The target is a bacterial thioredoxin-like fold domain-containing protein.

Target sequence: MKIQIVSPEKDAVFQTVLRSVLLAIHELQIDATVDEITKLEEVTGFPVTTYPAVYIDSKLQCEGHSLTLTDAKHFIRKALQMKNGDQNE

Starting nanobody (both chains are numbered sequentially, with no antibody scheme): QVKLQESGGGLVQPGGSLRLSCASSVPISSFALMGWYRQAPGKQRELVAGILGSGSPYYADSVKGRFTISRDDAKNTVFLQMNSLTTEDTAVYYCNAIGARGDLGPDYWGQGTQVTVSS

Co-folded model of the target and the binder:
Amino acid sequence: MKIQIVSPEKDAVFQTVLRSVLLAIHELQIDATVDEITKLEEVTGFPVTTYPAVYIDSKLQCEGHSLTLTDAKHFIRKALQMKNGDQNE
Amino acid sequence: QVKLQESGGGLVQPGGSLRLSCASSVPISSFALMGWYRQAPGKQRELVAGILGSGSPYYADSVKGRFTISRDDAKNTVFLQMNSLTTEDTAVYYCNAIGARGDLGPDYWGQGTQVTVSS
């Protein structure tokens, strides 16, 4: 699983999102990489206009606000179901 | 009471190395996430490197390939090896630990250790 956090600034909201994602990975006991995308030339390659944006396996999950641990776990669980080929929730 | 004690900060020339240590008063296996934040004057505190309870590391892009986080469970200590230091790495470095129930438990912080990279 690949998780990308896209933001042109590493502000307090970015740090909160990063923390929530890392803790969610721990609590769900999954193997995932977390990449910060903060360089302008990389950020402009993403279609989002509000930040921070969270992508899981190249699919946008949310943008433009902070992320709680509960929300991070929700998005990761949803992405795990999609990877297993189970389209029913 | 959980206590975190940092050591290993100081003054170093550009291109130099330092090793930070964070000793915990309790087993570090009890933490979901331990790591190092830094705060330079006029900047926000940022996560530099973290190590999950599983042993998986995280690095900020600005330090990848230069910094290495590690843990020694027998010594209840987390280390940050900092190589190829530049003036941009000058900051107060804080050890942080988050309990096994991250959002339900308290954060623990060390007092901070100054790292100064100057010629």
């Amino acid at each position: 699983m690949k998780i990308q956090i896209v933001s042109p600034e590493k502000d307090a909201v970015f740090q909160t999102v990063l923390r929530s994602v890392l803790l969610a990975i721990h609590e769900l006991q999954i193997d995932a990489t977390v990449d910060e995308i903060t360089k302008l030339e990389e950020v402009t390659g993403f279609p989002v206009t509000t930040y921070p944006a969270v992508y899981i396996d190249s699919k946008l999950q949310c943008e433009g606000h902070s992320l709680t641990l509960t929300d991070a776990k929700h998005f990761i669980r949803k992405a795990l179901q999609m990877k297993n080929g189970d389209q029913n929730e | 009471q959980v206590k975190l004690q940092e050591s290993g900060g100081g003054l170093v020339q550009p291109g130099g190395s330092l090793r930070l240590s964070c000793a915990s008063s309790v087993p570090i296996s009890s933490f979901a996430l331990m790591g190092w934040y830094r705060q330079a004057p006029g900047k926000q505190r940022e996560l530099v490197a973290g190590i999950l309870g599983s042993g998986s590391p995280y690095y900020a892009d600005s330090v990848k390939g230069r910094f290495t986080i590690s843990r020694d469970d027998a010594k209840n200590t987390v280390f940050l090896q900092m190589n190829s230091l530049t003036t941009e790495d000058t900051a107060v470095y804080y050890c942080n630990a988050i309990g096994a129930r991250g959002d339900l438990g308290p954060d623990y912080w060390g007092q901070g250790t100054q790292v100064t990279v100057s010629s």

All structures and effects on binding described here come from computation, not experiment.

## Step 1: CDR1 and CDR2

The binder's Ala32 rests on the target's His26, which Gly53 and Ser54 only graze, and Leu33 lies against the target's Leu22. Do Ala32Pro, Leu33Tyr, Gly53Glu and Ser54Leu together strengthen binding?

Prediction: No, binding gets much weaker.

No reliable bound structure emerges. Four larger side chains may crowd this target helix, though none can be singled out.

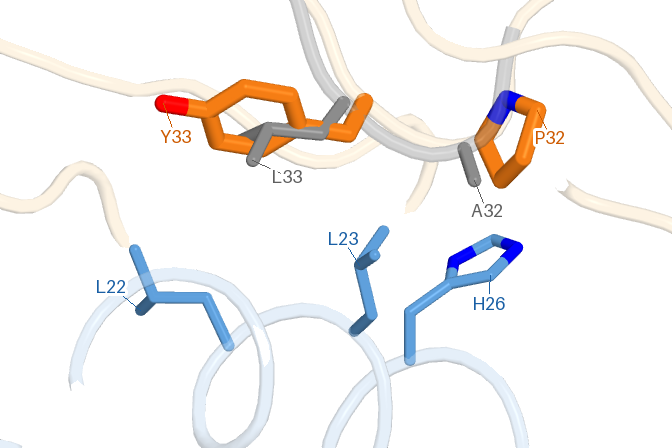
Leu33Tyr and Ala32Pro overlaid on the earlier pose near the target's Leu22, Leu23 and His26, with old side chains gray, new ones orange and target residues blue. Each close-up shows one of several predicted models, with close polar atoms joined by dashes; the description keeps to bonds found in a majority of the models.

## Step 2: Positions 32 and 58

The binder's Ala32 touches the target's His26, while Tyr58 covers the target's Leu18, Leu22 and Val34 and hydrogen-bonds to Glu36. What do Ala32Leu and Tyr58Met do to target engagement?

Prediction: Probably far weaker engagement.

The binder's placement becomes uncertain. Methionine lacks a broad ring and a hydrogen-bond donor, and leucine may be too large at 32; either could matter.

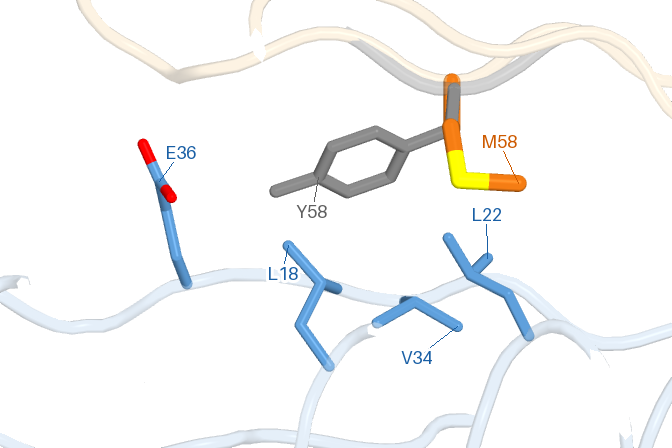
Tyr58Met overlaid on the earlier pose beside the target's Leu18, Leu22, Val34 and Glu36.

## Step 3: Positions 98 and 101

In CDR3, Ile98 sits against the target's Arg19 and Leu23, and Arg101 brushes the target's Glu27. Are Ile98Arg and Arg101Phe likely to reinforce the interaction?

Prediction: No, it is likely to be badly undermined.

The complex cannot be modelled with confidence. Arg98 would bring positive charge beside the target's Arg19, a plausible cost, although Phe101 may contribute.

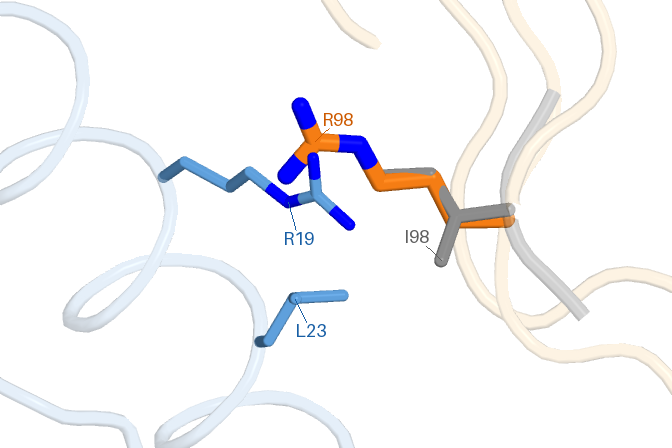
Ile98Arg overlaid on the earlier pose beside the target's Arg19 and Leu23.

## Step 4: Position 58

The binder's Tyr58, in CDR2, spans the target's Leu18, Leu22 and Val34, with a hydrogen bond to Glu36. Does Tyr58Trp give better affinity than the best design so far, still the starting nanobody?

Prediction: No, poorer affinity.

Tryptophan suits hydrophobic patches in principle, but in this sequence it yields no dependable pose, so contacts cannot explain the result.

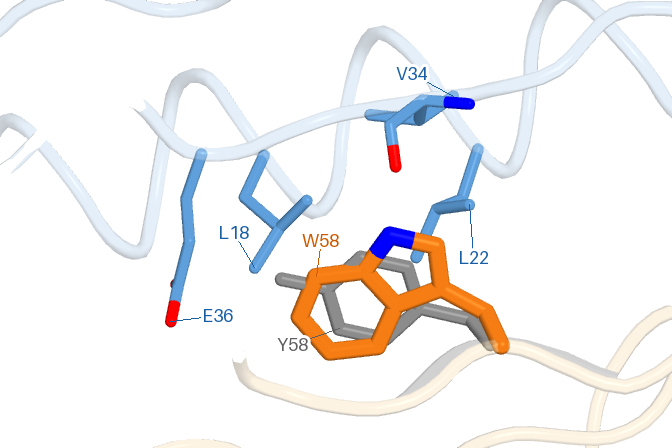
Tyr58Trp overlaid on the earlier pose beside the target's Leu18, Leu22, Val34 and Glu36.

## Step 5: Positions 33 and 103

The binder's Leu33 meets the target's Leu22. Its Asp103 touches the target's Leu69 and lies near the similarly charged Glu27. How do Leu33Glu and Asp103Val change binding?

Prediction: They erode it severely.

The binding mode is unresolved. Valine could relieve repulsion, but a charge pressed against the target's Leu22 may cost more.

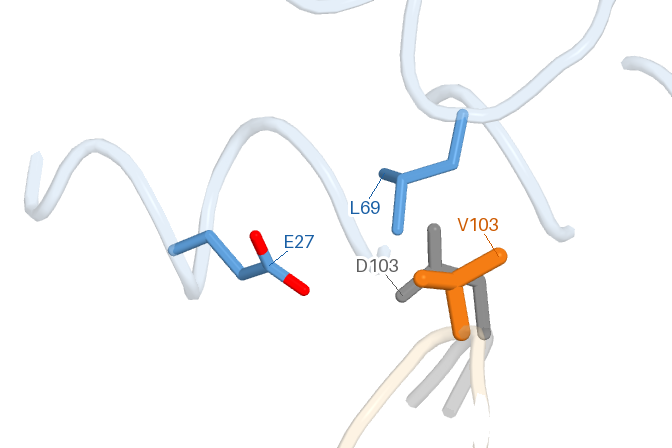
Asp103Val overlaid on the earlier pose beside the target's Glu27 and Leu69.

## Step 6: Positions 58 and 100

The binder's Tyr58 combines hydrophobic packing with a hydrogen bond to the target's Glu36, and Ala100 skims the target's His26. Do Tyr58Phe and Ala100Ser make this a weaker binder?

Prediction: Yes, weaker.

No trustworthy pose results. Phenylalanine keeps the ring but cannot donate a hydrogen bond, which may matter; serine's share is unknown.

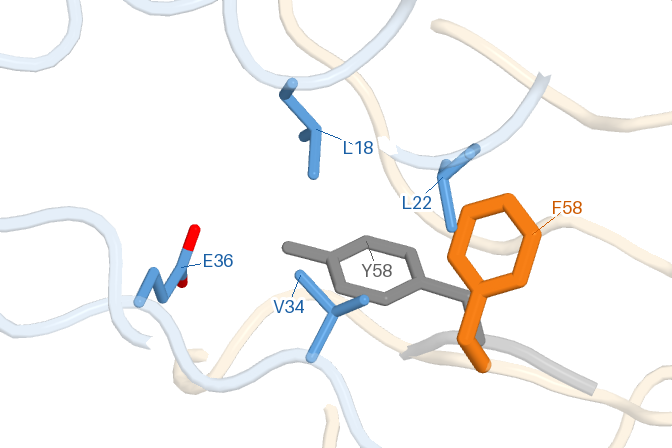
Tyr58Phe overlaid on the earlier pose beside the target's Leu18, Leu22, Val34 and Glu36.

## Step 7: All three CDRs

The binder's Ala32 and, faintly, Ser54 touch the target's His26. Leu52 contacts the target's Leu22, and Asp107 forms a salt bridge with the target's Arg19. Do Ala32Leu, Leu52Val, Ser54His and Asp107Gln strengthen binding?

Prediction: No, binding gets much weaker.

The modelled arrangement is unreliable. Neutral glutamine cannot keep the salt bridge, and the shorter valine may fall short of the target's Leu22, among other possible causes.

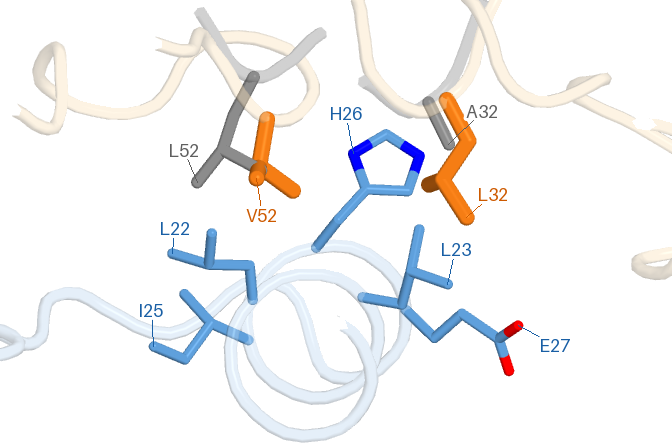
Leu52Val and Ala32Leu overlaid on the earlier pose near the target's Leu22, Leu23 and His26.

## Step 8: Positions 53 and 58

The binder's Gly53 just reaches the target's His26, and Tyr58 lies across the target's Leu18, Leu22 and Val34, bonding to Glu36. What follows for engagement from Gly53Leu and Tyr58Phe?

Prediction: Probably weaker engagement.

The binder finds no convincing position. Both Phe58 variants fall behind, which is consistent with a useful hydrogen bond, but neither isolates the mutation.

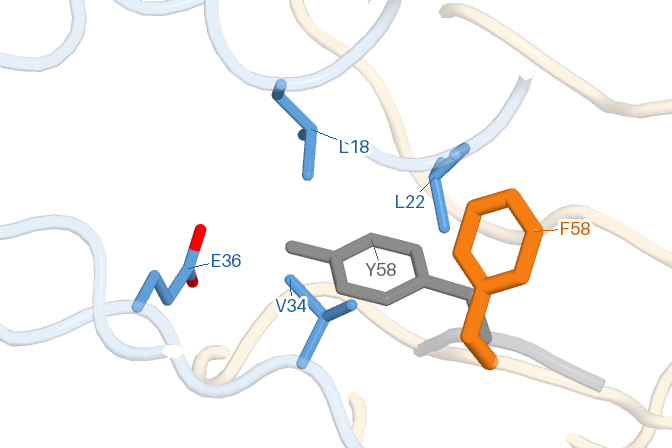
Tyr58Phe overlaid on the earlier pose near the target's Leu18, Leu22, Val34 and Glu36.

## Step 9: Positions 32, 53, 54 and 107

The binder's Ala32 leans on the target's His26, Gly53 and Ser54 graze it, and Asp107 pairs with the target's Arg19. Are Ala32Lys, Gly53Arg, Ser54Thr and Asp107Thr likely to reinforce the interaction?

Prediction: No, it is likely to be greatly undermined.

The complex is too uncertain to show contacts. Bulk around the target's His26 and removal of the salt bridge are both possible causes.

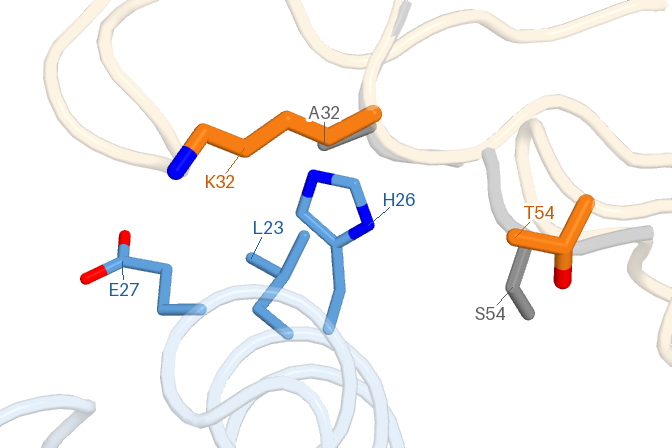
Ala32Lys and Ser54Thr overlaid on the earlier pose near the target's Leu23, His26 and Glu27.

## Step 10: Position 101

Arg101, in the binder's CDR3, makes only glancing contact with the target's Glu27. Does Arg101Val give better affinity than the best design so far?

Prediction: Yes, better affinity.

Val101 packs against the target's Glu27. Arginine shows no salt bridge there despite its opposite charge, so a compact side chain may simply settle more easily. Arg101Val is carried forward.

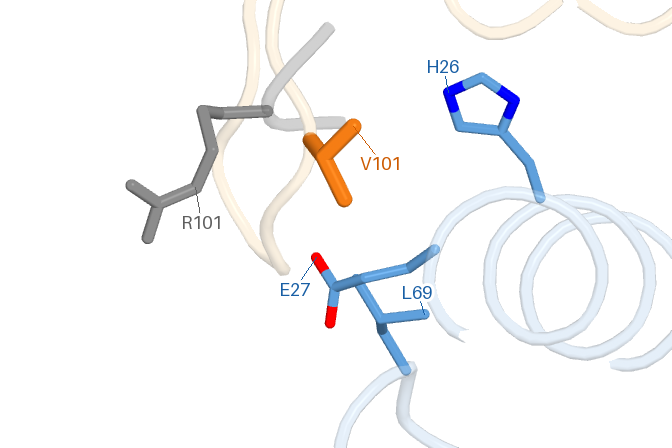
Arg101Val beside the target's His26, Glu27 and Leu69.

## Step 11: Positions 58 and 105

The binder's Tyr58 covers the target's Leu18, Leu22 and Val34 and hydrogen-bonds to Glu36, while Gly105 brushes the target's Arg19. How do Tyr58Trp and Gly105Pro change binding?

Prediction: They boost it, and both are kept.

Trp58 retains the hydrophobic contacts, packs against the target's Glu36 and hydrogen-bonds to the Val34 backbone instead. Pro105 grazes the target's Leu23. The binder's Asp61 escapes repulsion from the target's Glu42, while Lys64 loses its salt bridge to the target's Asp35.

Since Tyr58Trp alone is unfavorable in step 4, any benefit from it probably depends on Val101 or Pro105. Proline may stiffen CDR3.

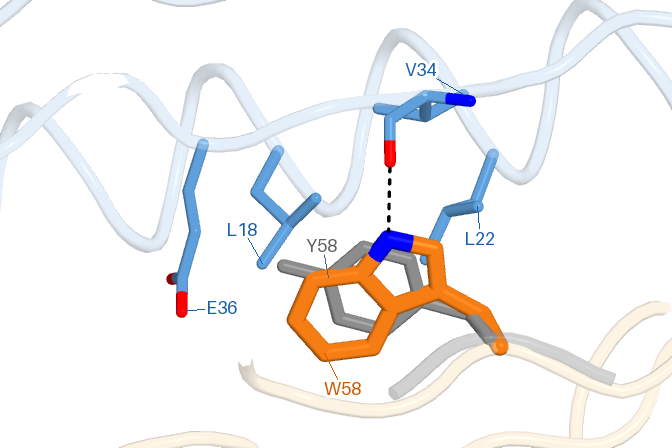
Tyr58Trp beside the target's Leu18, Leu22, Val34 and Glu36.

## Step 12: Positions 33, 58, 102 and 107

The binder's Leu33 contacts the target's Leu22 and Leu23, and Trp58 covers the patch around the target's Val34. Gly102 skims the target's Leu69, and Asp107 pairs with the target's Arg19. Do Leu33Phe, Trp58Gly, Gly102Ser and Asp107His make this a weaker binder?

Prediction: Yes, far weaker.

No credible pose remains. Losing both a large ring and a negative charge could explain this, though the four effects are inseparable.

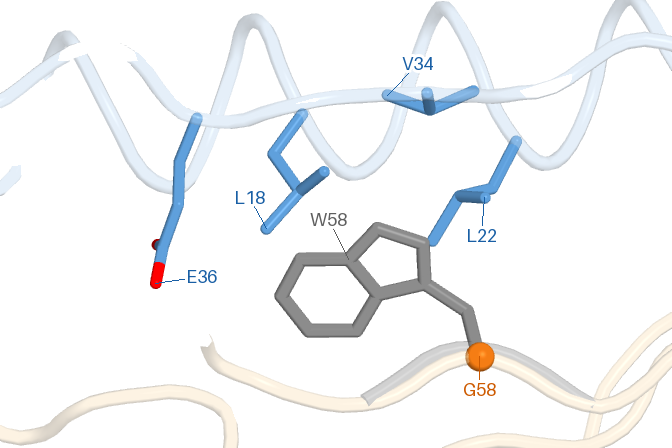
Trp58Gly overlaid on the earlier pose beside the target's Leu18, Leu22, Val34 and Glu36.

## Step 13: Position 104

Leu104, in the binder's CDR3, has no lasting contact with the target. Does Leu104Asp strengthen binding?

Prediction: No, binding stays about the same.

Asp104 also stays clear of the target, which probably explains why such different chemistry is tolerated. The best design so far keeps leucine.

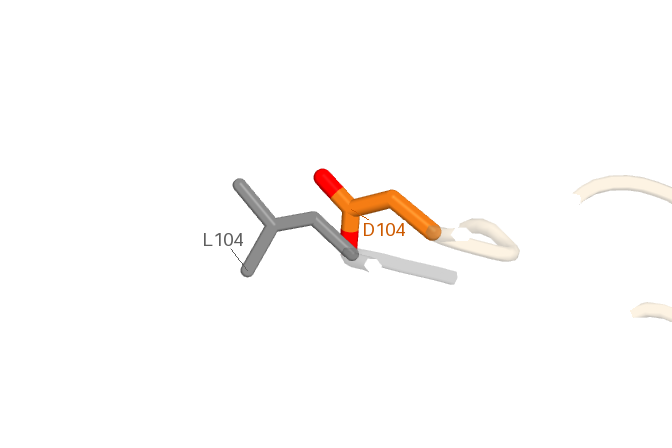
Leu104Asp, with no target residue close enough to draw.

## Step 14: Position 57

The binder's Pro57 neighbors Trp58 but makes no consistent target contact. What does Pro57Lys do to engagement?

Prediction: Probably weaker engagement.

Lys57 makes none either, so contacts offer no explanation. Proline may help hold CDR2 in shape.

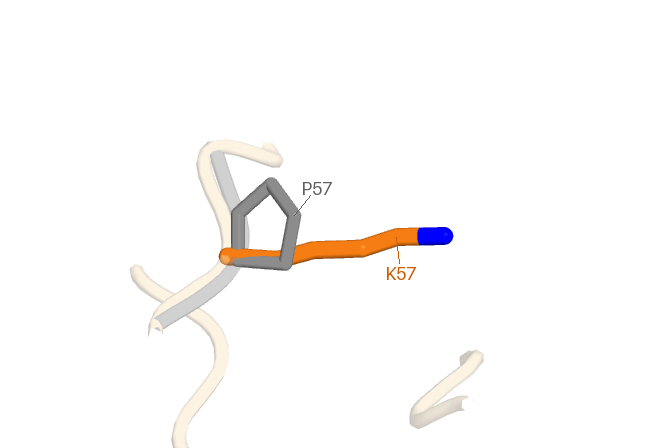
Pro57Lys, with no target residue near enough to show.

## Step 15: Positions 53 and 57

The binder's Gly53 lightly touches the target's His26, while Pro57 stays off the interface. Are Gly53Arg and Pro57Thr likely to reinforce the interaction?

Prediction: No, it is likely to be seriously undermined.

Arg53 packs against the target's His26 and Thr57 makes no steady contact, but the binder's Leu52 comes away from the target's Leu22. Replacing glycine and proline may reshape CDR2 at the expense of hydrophobic packing.

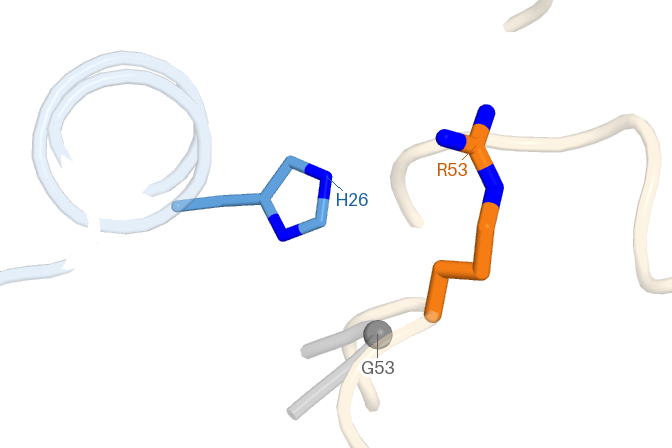
Gly53Arg beside the target's His26.

## Step 16: Positions 52 and 107

The binder's Leu52 rests on the target's Leu22, and Asp107 both packs and pairs with the target's Arg19. Do Leu52Tyr and Asp107Glu give better affinity than the best design so far?

Prediction: No, much poorer affinity.

Tyr52 touches the target's Leu22, Ile25 and His26 and hydrogen-bonds to the Leu22 backbone. Glu107 keeps the salt bridge without the packing. However, the binder's Ala32, Leu33 and Trp58 lose hold of the target's His26, Leu22 and Val34, respectively. The ring may gain its contacts by displacing its neighbors.

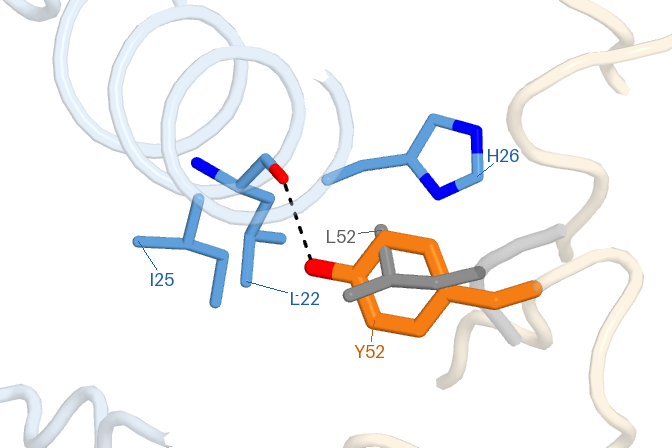
Leu52Tyr beside the target's Leu22, Ile25 and His26.

## Step 17: Positions 33 and 52

The binder's Leu33 and Leu52 both meet the target's Leu22, with Leu33 also reaching Leu23. How do Leu33Pro and Leu52Phe change binding?

Prediction: They erode it sharply.

The pose is no longer well defined. Proline may distort the binder's backbone, and phenylalanine may overfill the space, so hydrophobicity alone seems insufficient.

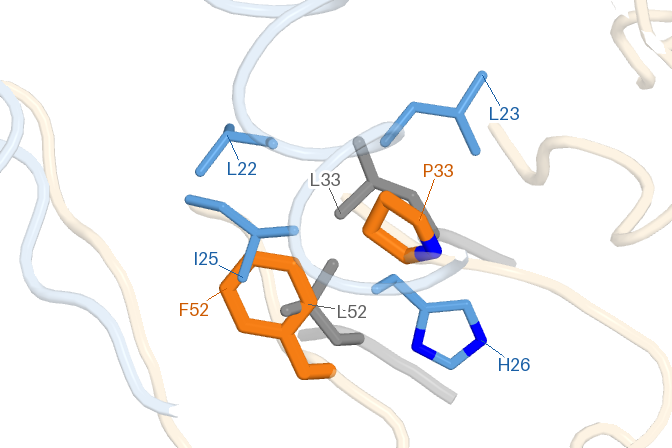
Leu52Phe and Leu33Pro near the target's Leu22, Leu23, Ile25 and His26.

## Step 18: CDR1 and CDR3

In the best design so far, Ile28, Gly99, Ala100 and Leu104 all lack steady target contacts. Do Ile28Val, Gly99Asp, Ala100Val and Leu104Asp make this a weaker binder?

Prediction: No, a stronger one, and all four are kept.

Only Val100 reaches the target, packing against Glu27 and Leu69. The binder's Pro105 also gains a backbone hydrogen bond to the target's Arg19, and Gln44 regains contact with the target's Ala12. Valine's extra nonpolar surface may help, but it is never tested alone; Leu104Asp by itself makes little difference in step 13.

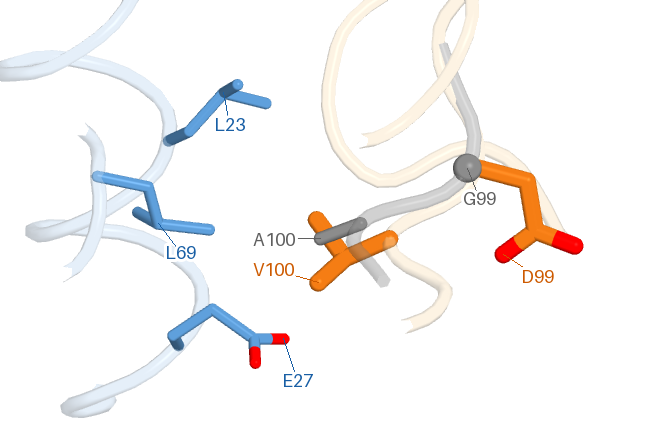
Ala100Val and Gly99Asp near the target's Leu23, Glu27 and Leu69.

## What the predictions favor

The best design overall carries Ile28Val, Tyr58Trp, Gly99Asp, Ala100Val, Arg101Val, Leu104Asp and Gly105Pro. Its interface is confidently modelled, and it is predicted to bind far better than the starting nanobody.

Final sequence: QVKLQESGGGLVQPGGSLRLSCASSVPVSSFALMGWYRQAPGKQRELVAGILGSGSPWYADSVKGRFTISRDDAKNTVFLQMNSLTTEDTAVYYCNAIDVVGDDPPDYWGQGTQVTVSS

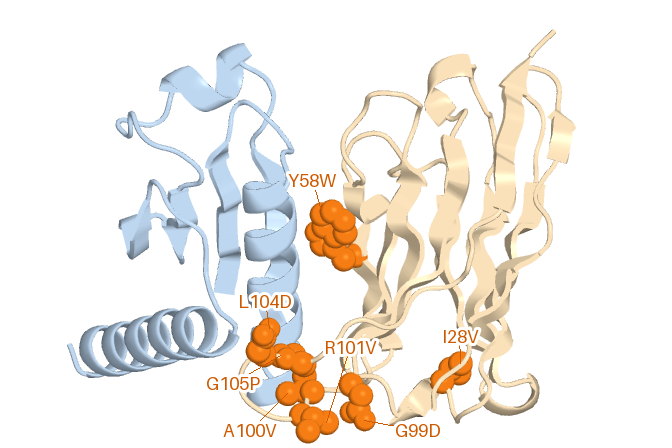
The final complex, with the target pale blue, the binder pale orange and side chains that differ from the start as orange spheres.

The predictions favor close-fitting hydrophobic cover for the target's Leu18, Leu22 and Leu23, supplied by the binder's Leu33, Leu47, Leu52 and Ile98. Position 58 appears to need an aromatic hydrogen-bond donor, with tryptophan favored only alongside the CDR3 changes.

In CDR3, they favor valine at 100 against the target's Glu27 and Leu69, valine over arginine at 101, and Pro105 and a negatively charged Asp107 by the target's Arg19. The binder's framework contributes too: Glu46 pairs with the target's Lys10, Gln44 meets the target's Asp11 and Ala12, and the backbones of Leu47 and Asp61 hydrogen-bond to the target's Gln15 and Glu36, respectively.

They disfavor replacing the binder's Pro57. On evidence from combined mutations, they also argue against bulk at binder positions 32, 53 and 54 near the target's His26, rings at 33 or 52, charge at 33 or 98, and removing the negative charge at 107.